The site on this single-stranded DNA-binding protein from Gemmatimonadota posed a problem of mixed chemistry. Aliphatic and aromatic side chains, on strands and an adjoining helix, lay among acidic and basic ones, so a binder had to cover greasy surface while accommodating charges of both signs.

The target sequence was: MSRCLNKATLIGYLGADPEIRTISSGARVAQFSVGTTRRWEGRDGTPREKTQWHRVLVWDTLPATFGLVEKYLRKGDRVYVEGEIDYRSYETDPGDTRWTTEIKASEVLGAGNAAERDGERPRSTGRQPQAPAQEQVPALPL

The starting design, a helical minibinder of 71 residues, was: DLSGLSEEELRRMLSPEQFEQMKEFAEMFKRAMKRDPGLSKELFEIMYQFFANNFGFSKEEFMKAFMRFAQ

The two are predicted to dock like this:
Amino acid sequence: MSRCLNKATLIGYLGADPEIRTISSGARVAQFSVGTTRRWEGRDGTPREKTQWHRVLVWDTLPATFGLVEKYLRKGDRVYVEGEIDYRSYETDPGDTRWTTEIKASEVLGAGNAAERDGERPRSTGRQPQAPAQEQVPALPL
Amino acid sequence: DLSGLSEEELRRMLSPEQFEQMKEFAEMFKRAMKRDPGLSKELFEIMYQFFANNFGFSKEEFMKAFMRFAQ
Repeated sequence: MSRCLNKATLIGYLGADPEIRTISSGARVAQFSVGTTRRWEGRDGTPREKTQWHRVLVWDTLPATFGLVEKYLRKGDRVYVEGEIDYRSYETDPGDTRWTTEIKASEVLGAGNAAERDGERPRSTGRQPQAPAQEQVPALPL
Repeated sequence: DLSGLSEEELRRMLSPEQFEQMKEFAEMFKRAMKRDPGLSKELFEIMYQFFANNFGFSKEEFMKAFMRFAQ
């Protein structure tokens, strides 16, 4: 008997505090973006980097995970996410379809406030990439 | 690990909540290591920071307990 596998694993940084939404059915969803940065050397020897932002959803049907996100997760936290890839479409106008890619999380783990205590040493350099402004995307009841 | 007392010792050292969370983290860590062993330091650090921030563990305390679950 064949079955499919749909899995994504991310370690990165939270771009903004999670947003909590309640949809029409009463279900709650936490939404946040995880930034991952790839670095390489271009053909001319120039250092290159690219940051990609991954939209992550956690539904309250996973109450421990949802609670962890709601209670502990904050902008800039280092986070681990495991989940499945989901593609959604929605219309902005009649006949105008938009697509979004989301990770429906099954595992989320973040480092809360320890960085403030461990980070009392000043950072000499380093600038975290900024997440793009969040688009308003309708949540689907799933 | 002497005579299997490690689980009993851990249950005395950890609250029931901490014990279950440590077990869940160890299983997550084992799965991740089979897929992406190069992430071991990053994942461990995130798990340690969770315990430090929320339960007051030192890195030594976390490492000692975690290693018994993750082996």

Every structure and outcome here came from computational prediction, and none was measured at the bench. Each variant was built on the parent sequence, meaning the best design up to that point, and compared with it.

The first variant had arginine in place of Phe50, which lay on the binder's third helix against Leu68, Tyr72 and Leu109 of the target. The predicted effect was strongly negative, and the change was dropped. No reliable binding arrangement emerged, probably because a charged group was a poor substitute for a ring amid hydrophobic side chains.

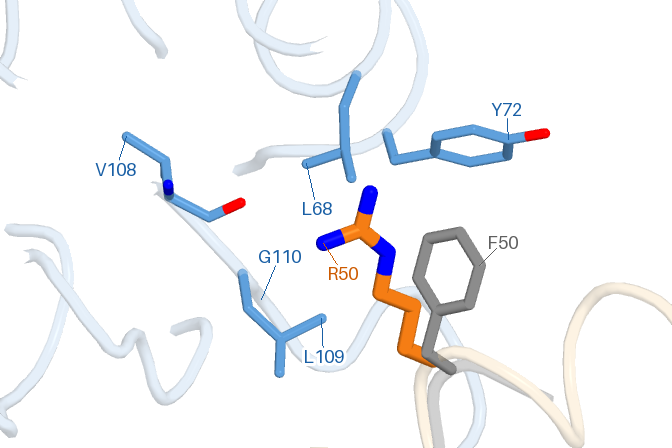
Arginine in place of Phe50, overlaid on the parent's pose near target Leu68, Tyr72 and Leu109, with the old side chain gray, the new one orange and target residues blue. The close-ups each come from a single predicted structure, whose polar contacts are dashed; the text goes by what most predictions agree on, which may be fewer bonds.

Tyrosine was then put in place of Phe25, a second-helix residue resting on target Leu109. This was predicted to be helpful, and the variant became the parent sequence. The new ring met target Leu68, while the binder's Asn54 gained a hydrogen bond to the backbone of target Gly112. Tyrosine may have suited the spot by keeping an aromatic face while adding a polar tip.

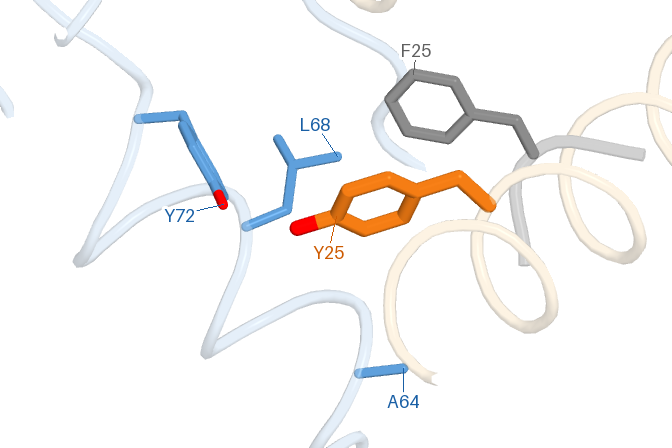
Tyrosine in place of Phe25, with target Ala64, Leu68 and Tyr72.

Next came leucine in place of Phe50, whose ring in this parent leaned on target Tyr72. The change was predicted to be very harmful and was discarded. The binder could no longer be placed with confidence, suggesting that hydrophobicity alone was insufficient and that the ring's reach or flat shape mattered.

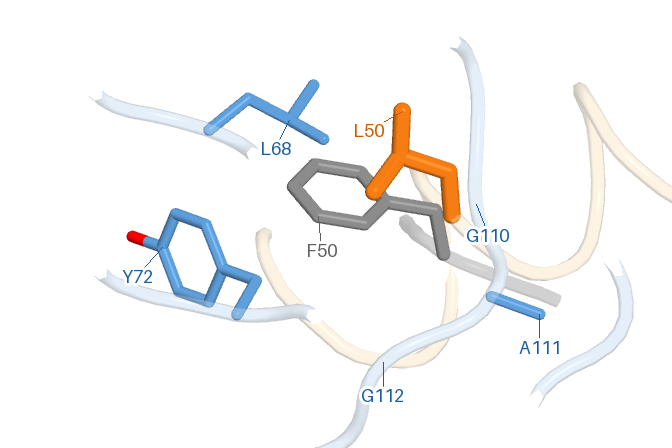
Leucine in place of Phe50, near target Leu68 and Tyr72.

One variant combined aspartate in place of Tyr25, phenylalanine in place of Leu39 and aspartate in place of Asn54. On the target, Tyr25 had touched Leu68, Leu39 had touched Ile11, and Asn54 had met Tyr72 and hydrogen-bonded to the backbone of Gly112 and Ala114. Their joint predicted effect was strongly negative, and none was kept. The complex was left uncertain. New charges beside nonpolar surface were a plausible cause, but no single change could be blamed.

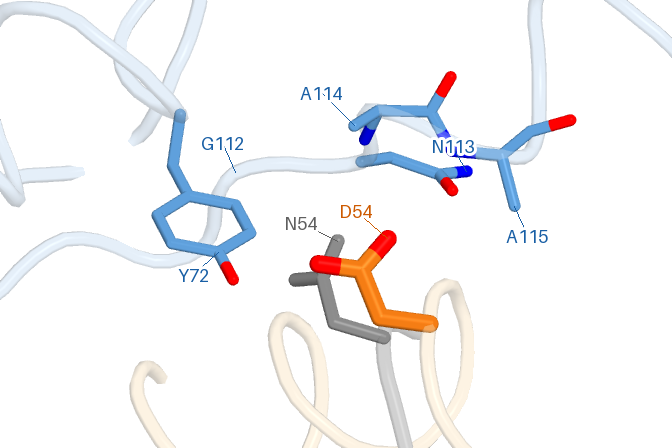
Aspartate in place of Asn54, overlaid on the parent's pose near target Tyr72, Gly112 and Ala114.

Alanine in place of Arg35 removed a second-helix side chain that formed salt bridges with target Glu82 and Glu107. It was predicted to be harmless but no improvement, so arginine stayed. The alanine only grazed target Lys7 and Glu82. The bridges apparently contributed little, as often happens when ion pairs compete with water.

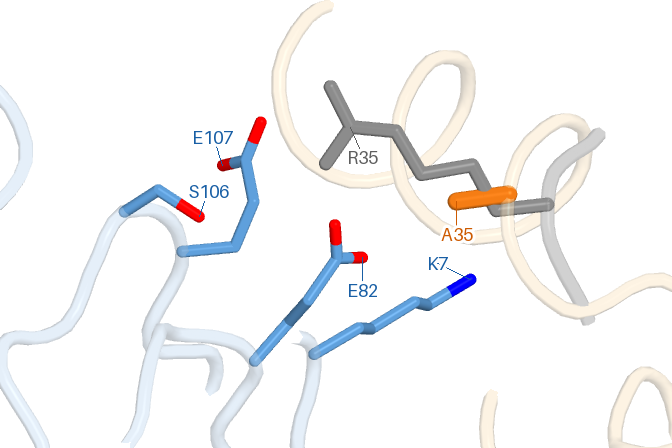
Alanine in place of Arg35, with target Lys7, Glu82 and Glu107.

Another variant carried lysine in place of Glu24, proline in place of Phe29 and asparagine in place of Gln49. Glu24 had rested on target Ala64, while Phe29 and Gln49 had only brushed target Leu109 and Ala111, respectively. Together the changes were predicted to be very harmful, and they were set aside. No dependable complex was found. Proline could have disrupted the second helix, since it cannot donate a backbone hydrogen bond, although its effect was not isolated.

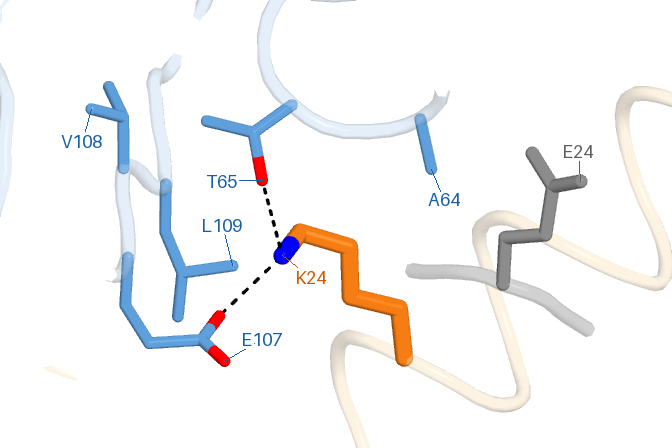
Lysine in place of Glu24, near target Ala64, Thr65 and Glu107.

On the third helix, aspartate went in place of Glu42, which touched target Ile11. The predicted effect was positive, and the change entered the parent sequence. Asp42 kept that contact and formed a salt bridge with target Arg78, though the binder's Leu39 lost its own contact with Ile11. The shorter side chain probably held the same charge in a better position for pairing.

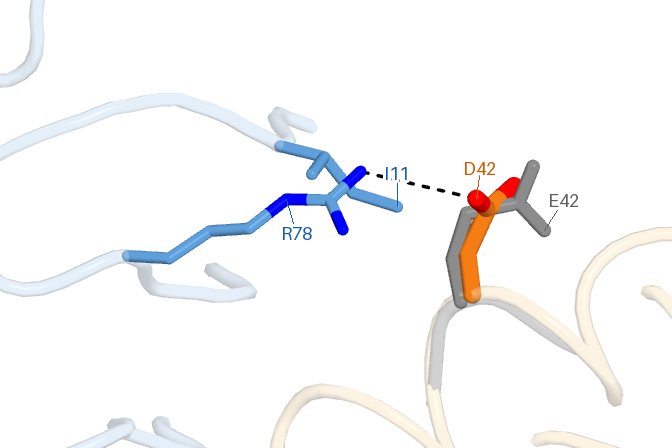
Aspartate in place of Glu42, with target Ile11 and Arg78.

Serine was tried in place of Ile46, a third-helix residue nestled against target Arg78, Tyr80, Leu109, Gly110 and Ala111. This was predicted to be severely harmful, and isoleucine was retained. The variant had no credible docked position, presumably because a small polar side chain left this broad patch unfilled.

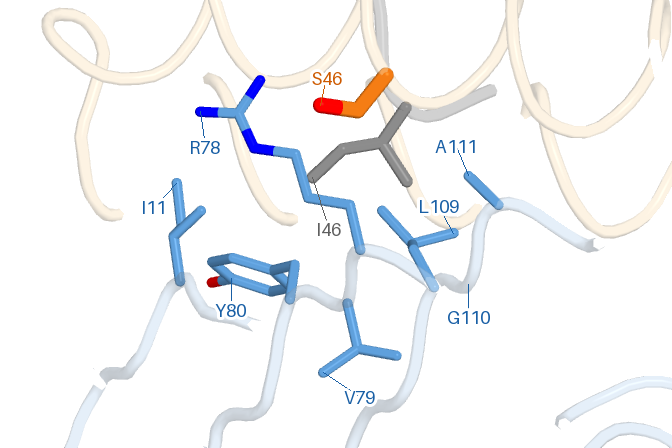
Serine in place of Ile46, overlaid on the parent's pose near target Arg78, Tyr80 and Leu109.

Glutamine in place of Asn54 lengthened a side chain that sat against target Tyr72. A large negative effect was predicted, and the parent sequence stood. The placement of the binder became unreliable. Because the amide group was preserved, the extra length may have been the difficulty, but the contacts did not settle the cause.

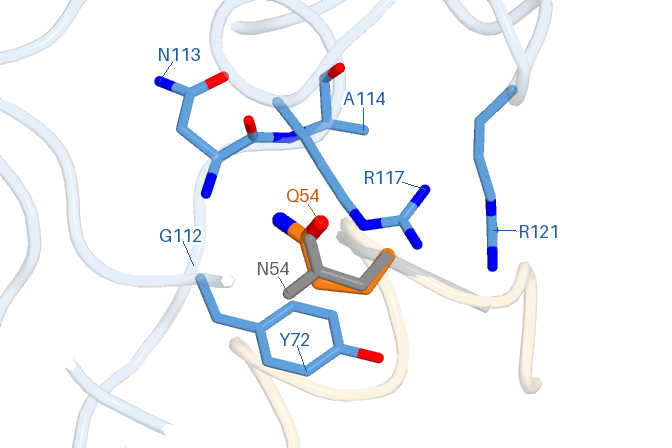
Glutamine in place of Asn54, overlaid on the parent's pose near target Tyr72, Gly112 and Asn113.

Arginine in place of Glu24 reversed a charge on the second helix, where the glutamate now only skimmed target Ala64. The change was predicted to be harmful and was not adopted. Arg24 made glancing contact with target Ala64 and Glu107. The binder's Met28 gained contacts with target Tyr80 and Glu107, but its Arg35 lost the bridge to Glu107 and its Asp42 left target Ile11. The arginine seemed to unsettle other contacts without finding a firm partner.

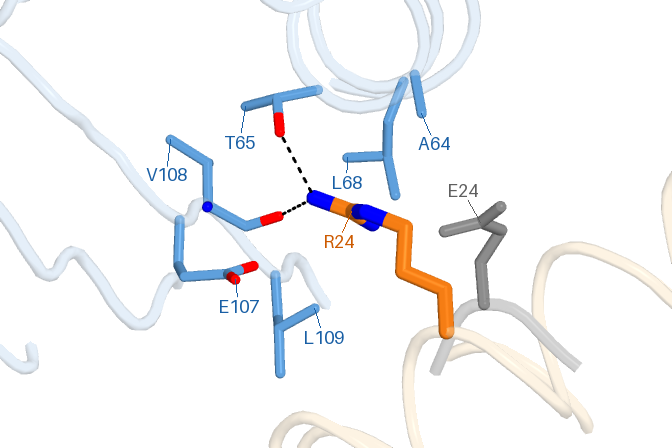
Arginine in place of Glu24, near target Ala64, Leu68 and Glu107.

The same faint contact with target Ala64 was probed with leucine in place of Glu24. Here the predicted effect was positive, giving a new parent sequence. Leu24 settled against Ala64 and Leu68 on the target helix. The binder's Phe50 also reached Leu68, and its Met28 met target Glu107 and Val108. A nonpolar side chain probably matched this surface better than either charge had.

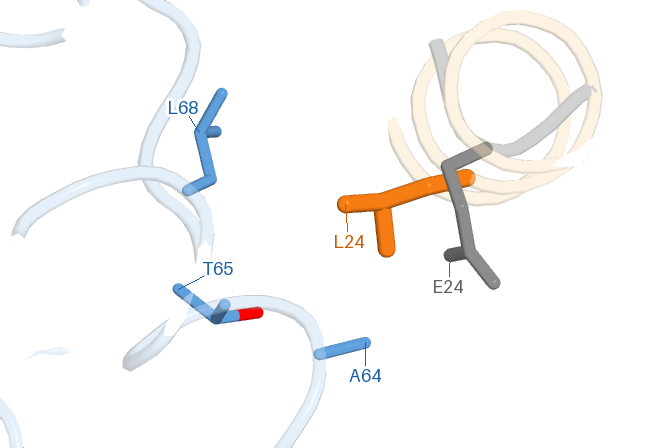
Leucine in place of Glu24, with target Ala64, Thr65 and Leu68.

One helical turn along, valine was put in place of Met28, which lay across target Glu107, Val108 and Leu109. It was predicted to be helpful and was carried forward. Val28 touched target Tyr80, Glu107 and Leu109, and the binder's Glu17 reached target Tyr72. Meanwhile, binder residues Arg31, Ala32 and Met47 lost close contact with target Glu107, Tyr80 and Leu109, respectively. The compact side chain may have let the helix seat better, though this exchange of contacts gave no clear explanation.

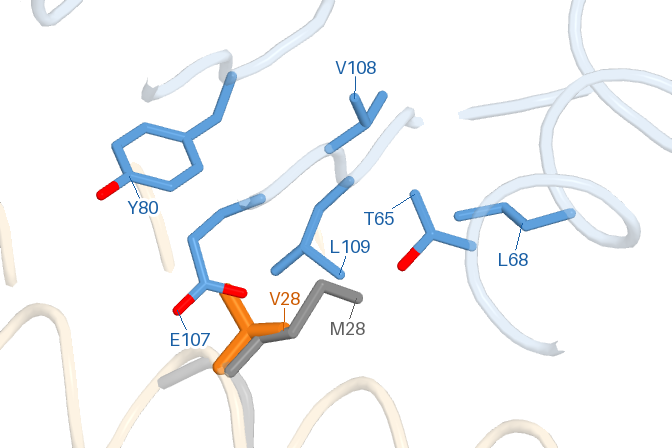
Valine in place of Met28, with target Tyr80, Glu107 and Leu109.

Threonine in place of Ser6 altered a binder loop residue that had no persistent contact with the target. The predicted effect was neutral, and serine remained. Threonine stayed clear of the target too, as might be expected for a conservative change away from the interface.

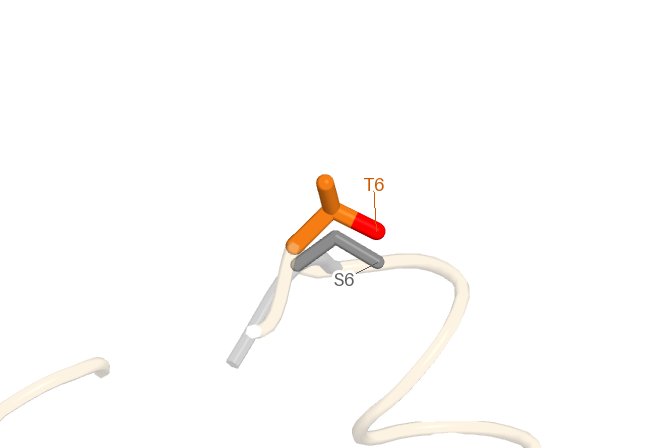
Threonine in place of Ser6, with no target residue near enough to draw.

Threonine was also tried in place of Leu24, which covered target Ala64 and Leu68. This was predicted to be highly harmful, so leucine stayed. Thr24 made no lasting contact. The binder's Asp42 shifted from target Ile11 toward Arg78, its Gln21 left target Tyr72, and its Arg35 lost the bridge to target Glu107. Threonine was likely too short and polar to cover the patch.

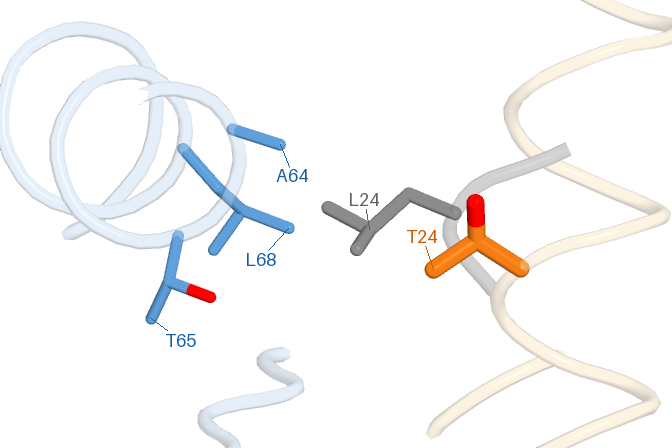
Threonine in place of Leu24, near target Ala64, Thr65 and Leu68.

A further variant had alanine in place of Met47, serine in place of Gln49 and alanine in place of the binder's Arg68. Met47 had only brushed target Leu109, Gln49 had rested on target Ala111, and Arg68, on the fourth helix, had made no sustained contact. The combination was predicted to be helpful and became the parent sequence. Neither alanine engaged the target, while Ser49 kept the Ala111 contact and hydrogen-bonded to the backbone of target Gly112. That bond might have contributed, but the benefit could be assigned only to the group.

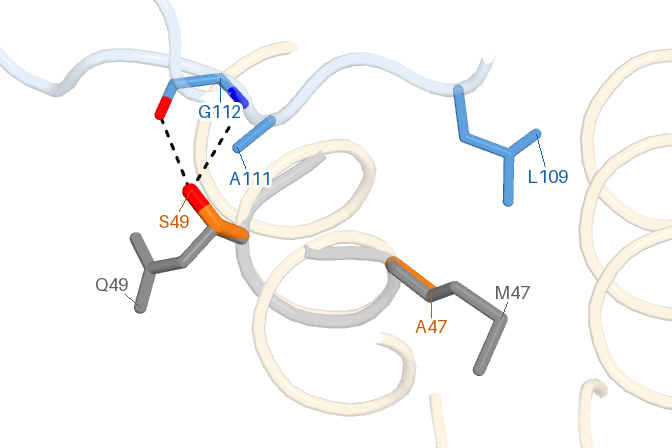
Serine in place of Gln49 and alanine in place of Met47, with target Leu109, Ala111 and Gly112.

Methionine then went in place of Phe50, which bridged target Leu68 and Tyr72. The predicted effect was negative, and phenylalanine was kept. Met50 retained Tyr72 and gained contact with target Ala111, including a hydrogen bond between backbones, but it lost Leu68. Taken with arginine and leucine, this suggested that a long, flexible hydrophobic chain could only partly replace the aromatic ring.

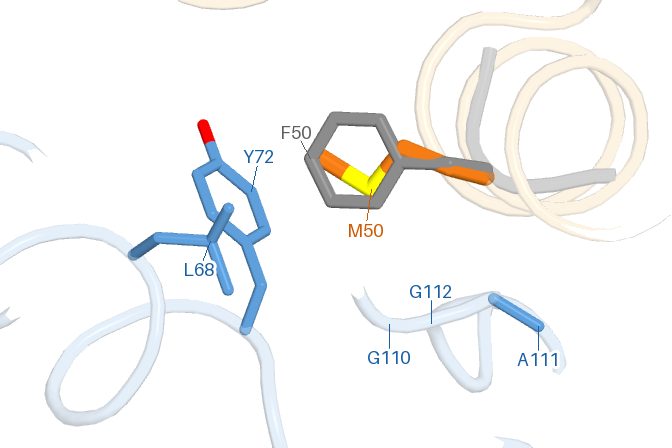
Methionine in place of Phe50, with target Leu68, Tyr72 and Ala111.

Arginine was put in place of Glu27, a second-helix residue with no regular target partner. It was predicted to be harmless, without benefit, and was not carried forward. Arg27 formed a salt bridge with target Glu107 while the binder's Arg35 lost its own, and its Phe50 gained contact with target Gly110. One ion pair had apparently just replaced another.

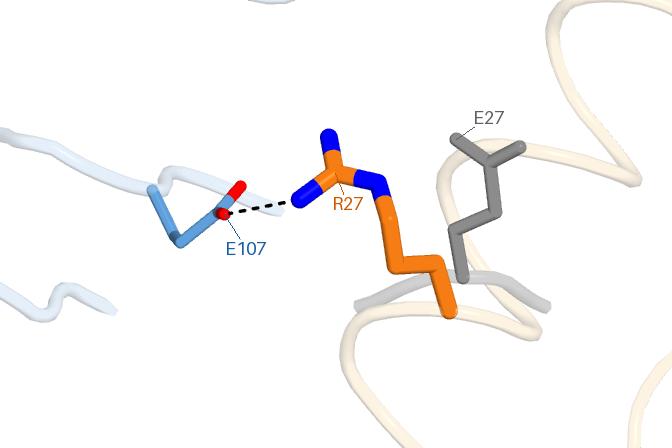
Arginine in place of Glu27, with target Glu107.

The best design overall carried Leu24, Tyr25, Val28, Asp42, Ala47, Ser49 and Ala68. It was predicted to be far better than the starting design, and its interface was modelled with confidence.

Its sequence was: DLSGLSEEELRRMLSPEQFEQMKLYAEVFKRAMKRDPGLSKDLFEIAYSFFANNFGFSKEEFMKAFMAFAQ

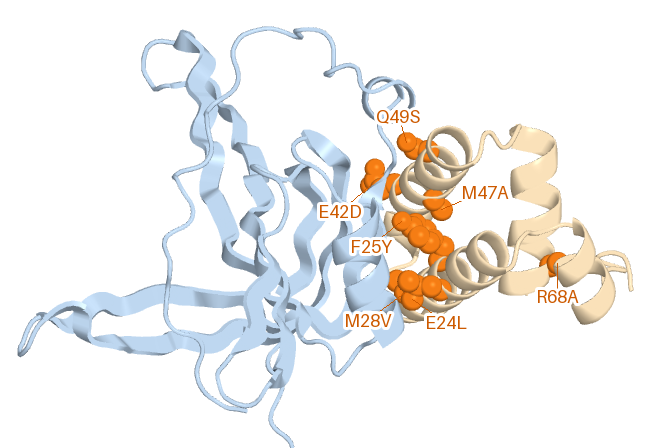
The whole final complex, with the target pale blue, the binder pale orange and side chains that differ from the start as orange spheres.

The predictions favored a hydrophobic center supplied by the binder's second and third helices. Facing the target helix, they preferred the ring of Phe50 against Leu68 and Tyr72, and leucine at position 24 over Ala64 and Leu68. Facing the target strands, they preferred bulky, nonpolar Ile46 across Arg78 and Leu109 through Ala111, and compact Val28 against Tyr80, Glu107 and Leu109. Tyr25 linked the two surfaces, touching target Leu68 and Leu109 and hydrogen-bonding to the backbone of Gly110 in the final model.

Around that center, the predictions favored short polar side chains: Asp42 paired with target Arg78, Asn54 beside target Tyr72 and, less certainly, Ser49 at the backbone of target Gly112. They were largely indifferent to removing or adding an arginine near target Glu82 and Glu107. They disfavored replacing the ring at binder position 50 with arginine, leucine or methionine, putting a small polar residue at 46, putting a charged or small polar one at 24, and lengthening the amide at 54.